# Designing a minibinder against a halobacterial TlpA family protein

The target was a TlpA family protein disulfide reductase from Halobacteria.

Target sequence: MEPLDVETIDASGSSDGTVTVPQRGQVTVLELFATWCSVCESMMSELTTAHERLGDEVQFVSVTNEPLGETVTRADVSAWWTDHEGAWTLGADTGLTLTQRLDAKGVPYTVVFDADNRITWSHRGRTDASKLETVVERARTE

Starting binder sequence: QTRREIKREIRKKIRILFFQLKQPYEQIDEYLEELEENDEERFEFAAREIKRILREIRKIARRIIELLEELEAAQ

The two are predicted to dock like this:
Amino acid sequence: MEPLDVETIDASGSSDGTVTVPQRGQVTVLELFATWCSVCESMMSELTTAHERLGDEVQFVSVTNEPLGETVTRADVSAWWTDHEGAWTLGADTGLTLTQRLDAKGVPYTVVFDADNRITWSHRGRTDASKLETVVERARTE
Amino acid sequence: QTRREIKREIRKKIRILFFQLKQPYEQIDEYLEELEENDEERFEFAAREIKRILREIRKIARRIIELLEELEAAQ
């Protein structure tokens, strides 16, 4: 997949700016979420566990598909992130470019990219940390 | 910003919000089957989640109506 610059939000583990997703040379874990989504809330503990275990060599990015300034504010998203103990890069797909490129039909949606920016795994719905670690390790070796 | 640019931006926002409206609606299908469950906890969770999703749909719909009114006023 050709990389995209994604707007980022100031929050725990994240700062205002942009991030390139996926980042060539790293395995990337990308999570699409929405603050109204209860399954996305439950997914945060699994993502936290995987993030802590996989370390800084793996790019972790969570991106809300909610339209900032229309139905949700940056402050709302940042508060949600804090409430669910997020600790990695937090972005927004306000124009839906990333969502449409991935053909994402719902949230939570998890995508793993290898170091060559190829999608090696994707899943809609809840995913356990152990499953996520397995697919990330496979992306490193293949 | 010109009047034409303002209308273009409003129309873009409306299209994005219609796209967003579909997503929570489709997620309701996952919970509808849970309403048929005998497990009281699963039933109560599904009902609560459907109500939460419907509130989000209502918020999106209200914003679309507001933007349509703004677009009409910009004519």
């Amino acid at each position: 997949m050709e990389p995209l610059d994604v707007e980022t939000i100031d929050a725990s583990g994240s700062s205002d700016g942009t991030v390139t997703v996926p980042q060539r040379g790293q395995v990337t874990v990308l999570e699409l979420f929405a603050t109204w989504c209860s399954v996305c809330e439950s997914m945060m503990s699994e993502l936290t566990t995987a993030h802590e275990r996989l370390g800084d060599e793996v790019q972790f990015v969570s991106v809300t598909n909610e339209p900032l300034g229309e139905t949700v504010t940056r402050a709302d998203v940042s508060a949600w992130w804090t409430d669910h103990e997020g600790a990695w890069t937090l972005g927004a797909d306000t124009g839906l470019t990333l969502t449409q490129r991935l053909d994402a039909k719902g949230v939570p949606y998890t995508v793993v990219f290898d170091a060559d920016n190829r999608i090696t795994w994707s899943h809609r719905g809840r995913t356990d940390a152990s499953k996520l670690e397995t697919v990330v390790e496979r992306a490193r070796t293949e | 910003q010109t009047r034409r640019e303002i209308k273009r931006e409003i129309r873009k926002k409306i299209r994005i919000l219609f796209f967003q409206l579909k997503q929570p609606y489709e997620q309701i299908d996952e919970y509808l089957e849970e309403l048929e469950e005998n497990d009281e906890e699963r039933f109560e969770f599904a009902a609560r989640e459907i109500k939460r999703i419907l509130r989000e749909i209502r918020k999106i719909a209200r914003r679309i109506i507001e933007l349509l009114e703004e677009l009409e006023a910009a004519q």

Every structure and binding outcome described here was predicted by computation, and none was measured.

## Helix 1 at the centre of the site

Design 1 made the swaps Q20E and P24S in helix 1 of the starting binder, the initial reference. Q20 had hydrogen-bonded to the backbone of target N65 and touched target P67, while P24 had rested against target W36. The pair was predicted to be severely damaging, and no reliable binding mode emerged. Glutamate lacks glutamine's hydrogen-bond donor and serine offers tryptophan little nonpolar surface, so either swap could have been responsible.

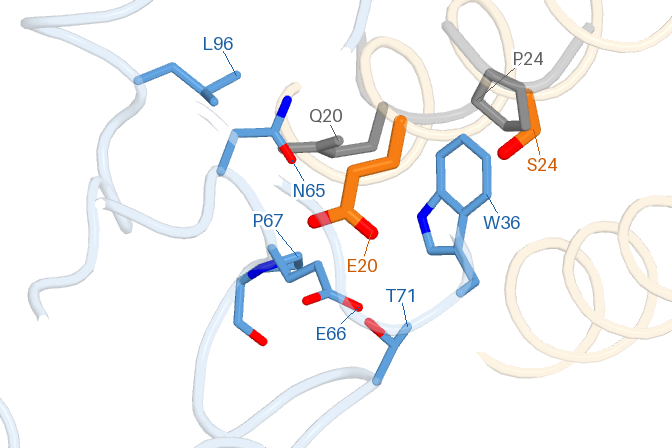
Q20E and P24S are overlaid on the reference pose near target W36, N65 and P67, with old side chains in gray, new ones in orange and target residues in blue. Here and below, any dashes link polar atoms that lie close in one sampled model; the description keeps to bonds found in a majority of the models.

Design 2 carried Q23F alone, replacing a glutamine that hydrogen-bonded to target N65 and touched target G106. Predicted affinity was higher, and this design became the reference. The ring lay against target T99, A104, K105 and G106. Binder L17 also reached target P67, and binder F19 shifted from target T99 to Q100. Broad packing by the flat ring probably outweighed the lost hydrogen bond.

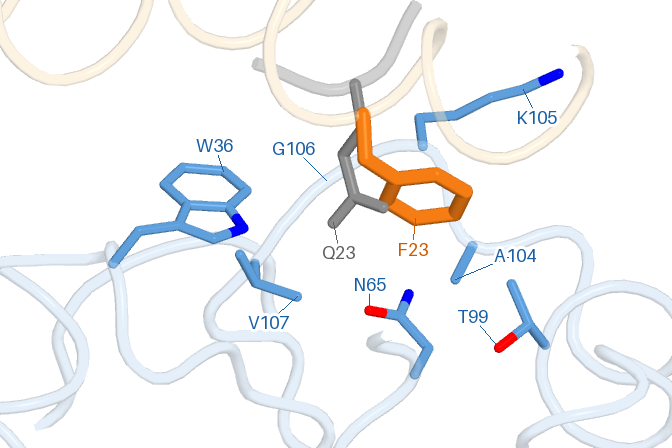
Q23F is shown with target N65, T99, A104, K105 and G106.

## Polar contacts and packing along both helices

Design 3 combined K13D in helix 1 with R52A and R63D in helix 2. K13 and R63 had both formed salt bridges with target E70, and R52 had formed one with target E41. Predicted affinity was far lower, and the binder could not be placed with confidence. Removing these bridges while bringing carboxylates toward target E70 likely turned attraction into repulsion.

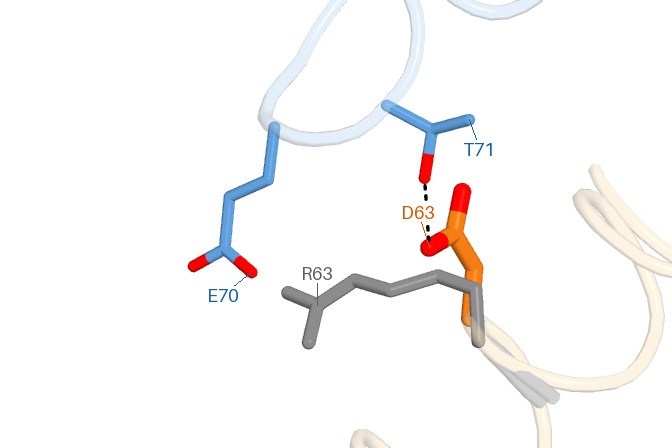
R63D is shown with target E70 and T71.

Design 4 introduced Q20M, Q27T and R52I. Q20 and Q27 had hydrogen-bonded to the target backbone at N65 and V107, respectively, and R52 had paired with target E41. The set was predicted to be highly damaging and yielded no dependable complex. Methionine and isoleucine cannot reproduce those polar interactions, and threonine was probably too short to reach target V107.

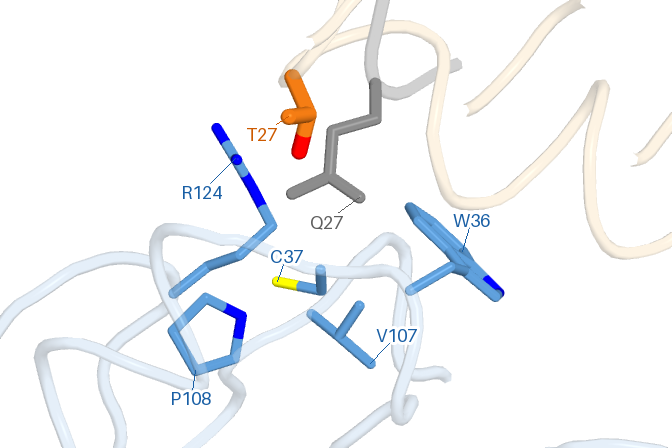
Q27T appears beside target W36, V107 and R124.

Design 5 altered helix 1 with L17F, F23M and E26W. L17 had touched target P67 and E70, F23 had covered target T99 and A104 through G106, and E26 had only grazed target K105. Predicted affinity fell far below that of the reference. F17 kept the same partners and W26 leaned on target K105, but M23 lost target T99 and A104, and binder R63 left target T71. Reduced coverage at position 23 was a plausible cause, although that swap was not tested alone.

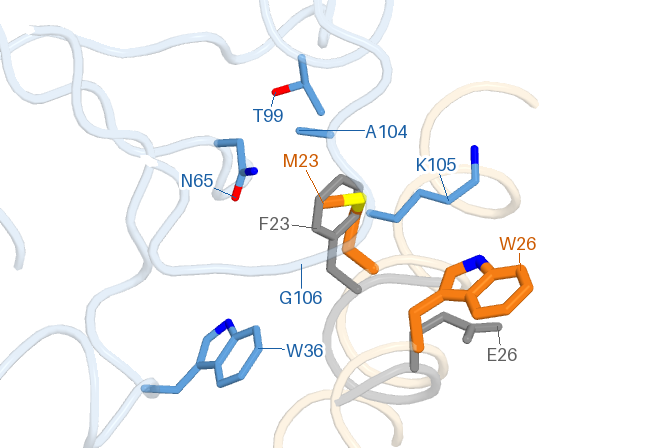
F23M and E26W are drawn with target T99, A104, K105 and G106.

In design 6, F23K replaced the same ring over target T99 and A104 through G106, and I60A shortened a helix 2 residue in marginal contact with target T71. The combination was predicted to be very damaging. With no trustworthy complex to inspect, the likelier explanation was that a flexible, charged lysine suited this patch poorly, particularly beside target K105.

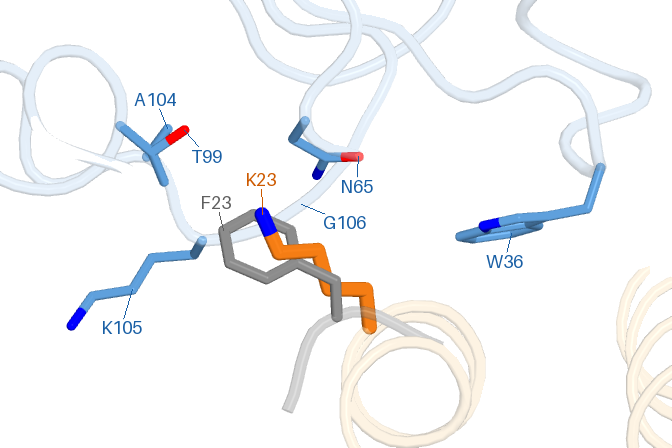
F23K is shown among target T99, A104, K105 and G106.

Design 7 comprised L17Y, Q27F and E30Q. L17 had contacted target P67 and E70, Q27 had touched target W36 and bonded to the V107 backbone, and E30 had formed a salt bridge with target R124. Predicted affinity was much lower, and the binder's placement was uncertain. Giving up a hydrogen bond and a charge pair on neighbouring helical turns may have loosened this stretch of helix 1.

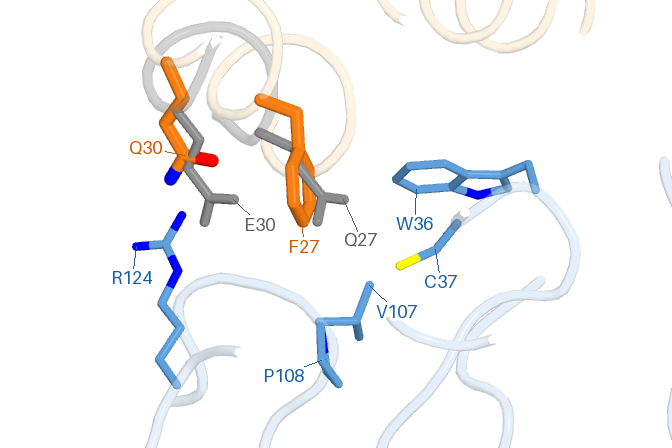
Q27F and E30Q appear with target W36, V107 and R124.

Design 8 brought together K13E, E49Q and K59A. K13 had paired with target E70, while in helix 2, E49 had hydrogen-bonded to target S38 and K59 had lain against target T71. These swaps were predicted to be strongly damaging, leaving no well-defined binding mode. Charge reversal next to target E70 was a likely contributor, but its effect could not be separated from the others.

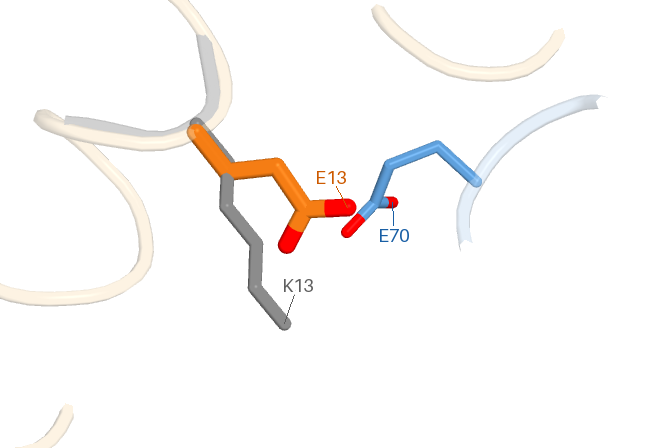
K13E is overlaid on the reference pose beside target E70.

Design 9 contained E26L, I60T and R63G. E26 and I60 had made light contact with target K105 and T71, respectively, whereas R63 had bridged to target E70 and touched T71. Predicted affinity dropped sharply, and no reliable complex was obtained. Glycine removes the charged side chain and tends to destabilize helices, either of which might have mattered.

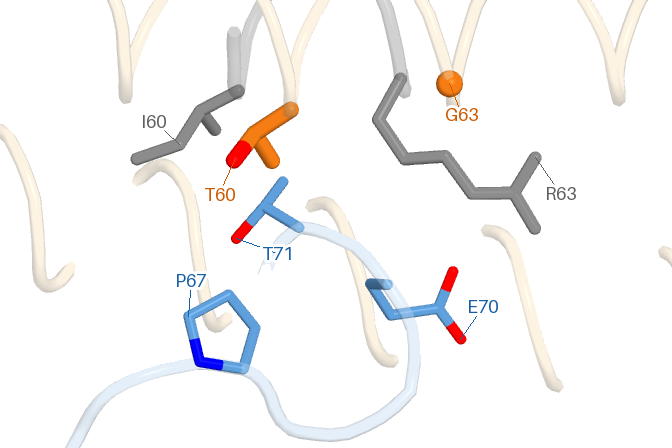
R63G and I60T are overlaid on the reference pose near target P67, E70 and T71.

Design 10 paired the reversion F23Q with R63H, changing the ring over target T99 and A104 through G106 and the arginine that bridged to target E70. The result was a lower predicted affinity. Q23 regained its hydrogen bond to target N65 and touched target W36 and G106, while the contact shifts that had accompanied F23 were undone. H63 hydrogen-bonded to target E70 in place of the salt bridge. Design 2 suggested that losing the ring explained at least part of the decline.

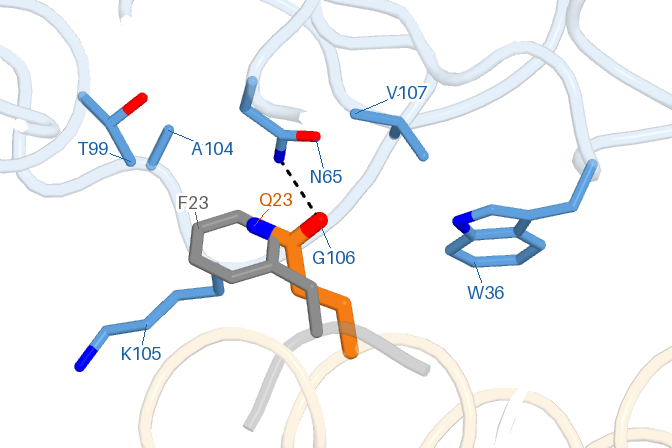
F23Q is drawn with target W36, N65, T99 and G106.

Design 11 made the swaps K13H, Q20N and Y31Q. K13 had bridged to target E70, Q20 had bonded to the target N65 backbone and touched P67 and L96, and Y31 had brushed target V39. Together they were predicted to be severely damaging, with no convincing placement of the binder. Mostly neutral histidine probably replaced lysine poorly, and asparagine may have lacked glutamine's reach.

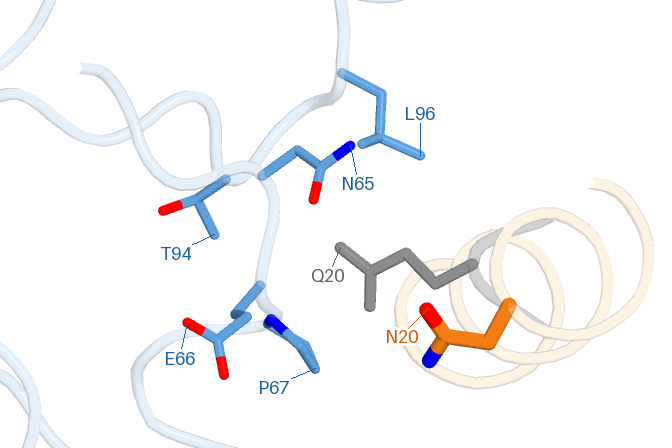
Q20N is overlaid on the reference pose near target N65, P67 and L96.

Design 12 combined L17Y and F19Q. L17 had sat against target P67 and E70, and F19 against target L96 and Q100. Predicted affinity was lower than for the reference. Y17 kept its neighbours and added a hydrogen bond to target E70, but Q19 scarcely reached target L96 or Q100, and binder R63 lost contact with target T71. The new bond perhaps failed to compensate for weaker nonpolar packing over target L96.

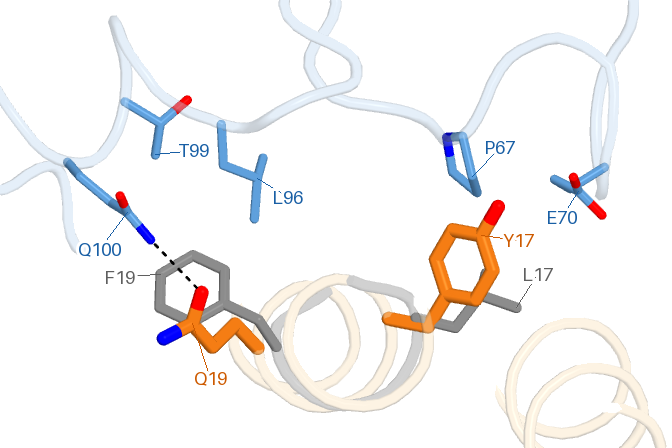
L17Y and F19Q are shown with target P67, E70, L96 and Q100.

## The surface around target W36 and S38

Design 13 introduced P24V, R52K and I60A. P24 had touched target W36, R52 had paired with target E41, and I60 had skimmed target T71. The set was predicted to be advantageous and was carried forward as the reference. V24 stayed against target W36, K52 hydrogen-bonded to target S38 instead of bridging to E41, and A60 remained peripheral. Binder F19 gained target T99 and binder F23 gained target V107, although binder Q27 and R63 lost their respective contacts with target W36 and T71. Replacing proline may have regularized helix 1 while preserving a nonpolar contact, but no swap was isolated.

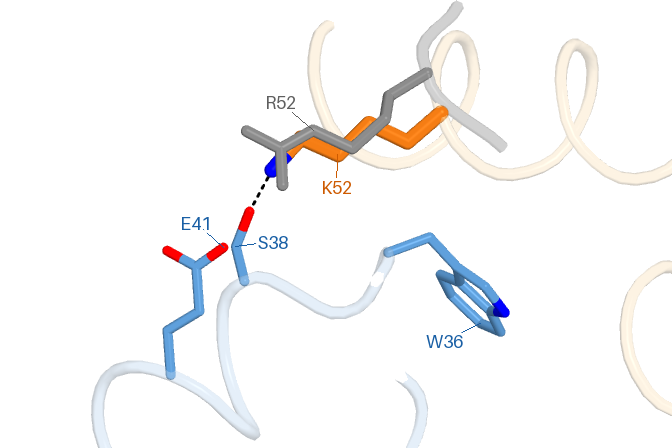
R52K appears with target W36, S38 and E41.

Design 14 carried E30D and E56V. E30 had bridged to target R124, and E56 in helix 2 had rested on target W36, close to the like charge of target E66. Predicted affinity was higher, making this the new reference. D30 preserved the salt bridge, and V56 preserved the tryptophan contact. Binder I16 gained target P67 and G95, binder L17 left P67, and binder Q20 moved its hydrogen bond from target N65 to T71. Valine plausibly relieved repulsion while giving the indole a nonpolar neighbour, though D30 may also have contributed.

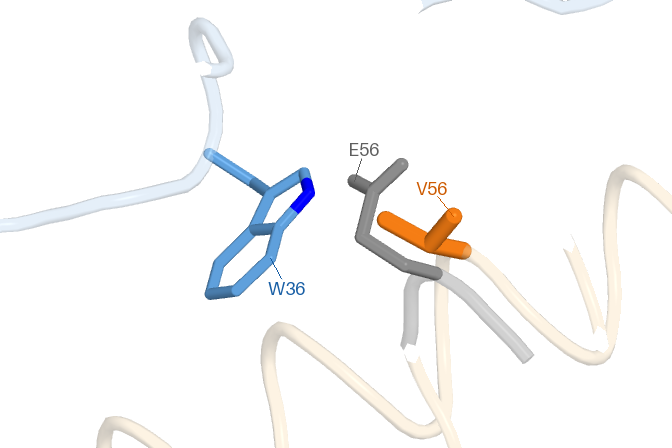
E56V is drawn beside target W36.

## The surface around target P67 and L96

Design 15 tested I16H alone, at a helix 1 position that contacted target P67, G95 and L96. The swap was predicted to be damaging. H16 hydrogen-bonded to the target N65 backbone and touched P67, T94 and L96, and binder L17 regained target P67. However, binder F19, Q20 and F23 lost packing against target Q100, T71 and T99, respectively. Accommodating the polar ring apparently disturbed the fit further along the helix.

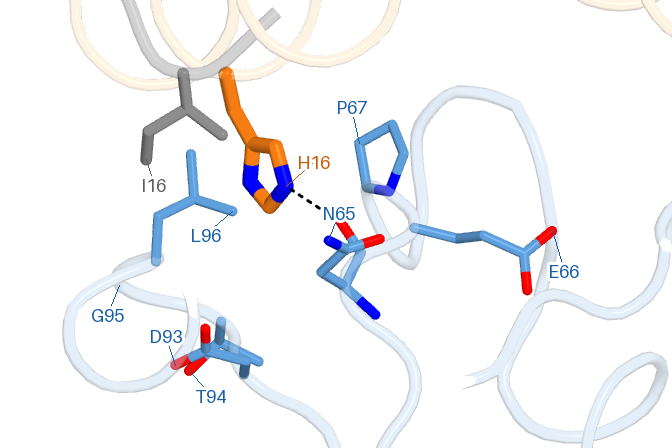
I16H is shown with target N65, P67, T94, G95 and L96.

Design 16 comprised Q20K, F23L and K59Q. Q20 and K59 had both hydrogen-bonded to target T71, while F23 had spanned target N65, T99 and A104 through V107. Predicted affinity was far lower. K20 and Q59 both maintained hydrogen bonds to target T71, but L23 made only faint contact with target T99, A104 and K105. The smaller leucine was therefore the most likely cause, although the altered charges could have played a part.

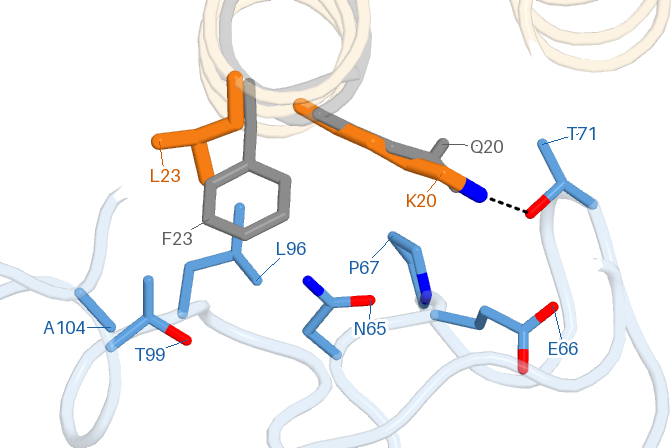
F23L and Q20K appear with target N65, P67, T71, T99 and A104.

Design 17 combined F19V with K51R. F19 had lain against target L96, T99 and Q100, whereas K51 in helix 2 had no persistent target partner. The pair was predicted to be tolerated, with essentially no change, and the reference was retained. V19 still touched target L96 and Q100, R51 made no lasting contact, and binder I16 lost target L96. A smaller nonpolar residue thus seemed sufficient at position 19.

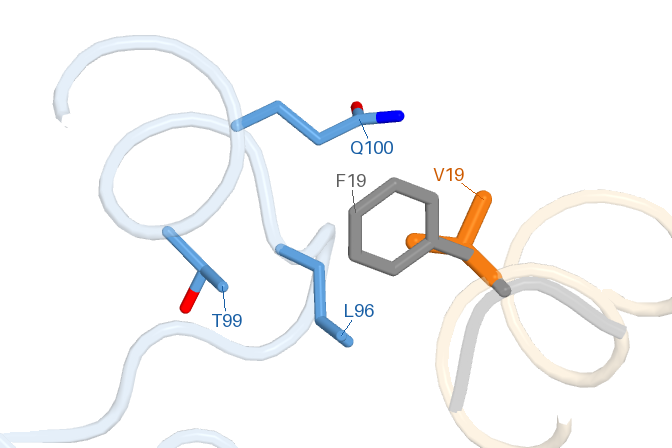
F19V is drawn with target L96, T99 and Q100.

## The whole interface

The best binder overall was design 14, which had accumulated Q23F, P24V, E30D, R52K, E56V and I60A. Its predicted affinity was far higher than that of the starting binder, and its interface was modelled with confidence.

Final binder sequence: QTRREIKREIRKKIRILFFQLKFVYEQIDDYLEELEENDEERFEFAAREIKKILRVIRKAARRIIELLEELEAAQ

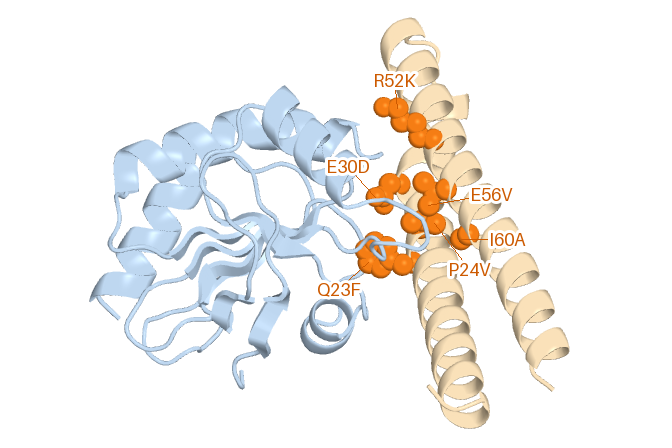
The final complex is shown with the target in pale blue, the binder in pale orange and the side chains that differ from the start as orange spheres.

The predictions most clearly favored phenylalanine at binder position 23, covering target T99 and A104 through V107. They also favored nonpolar side chains around it: isoleucine at 16 against target P67 and L96, phenylalanine or valine at 19 over target L96, and binder V24, I53 and V56 around target W36. Support for V24 and V56 came only from combined swaps, and I53 was never varied.

Around this core, the favored designs kept binder K13 and R63 opposite target E70, and an acidic residue at 30 opposite target R124. In the best design, binder Q20 and K59 hydrogen-bonded to target T71, binder Q27 to the target V107 backbone, and binder E49 and K52 to target S38.

The predictions disfavored nonaromatic residues at binder position 23 and histidine at 16, even when these offered a hydrogen bond. Combined swaps also argued, less directly, against removing the positive charge at 13 or 63, replacing the glutamine at 20 or 27, placing a polar residue at 19 or 24, or keeping an acidic residue at 56 near target E66.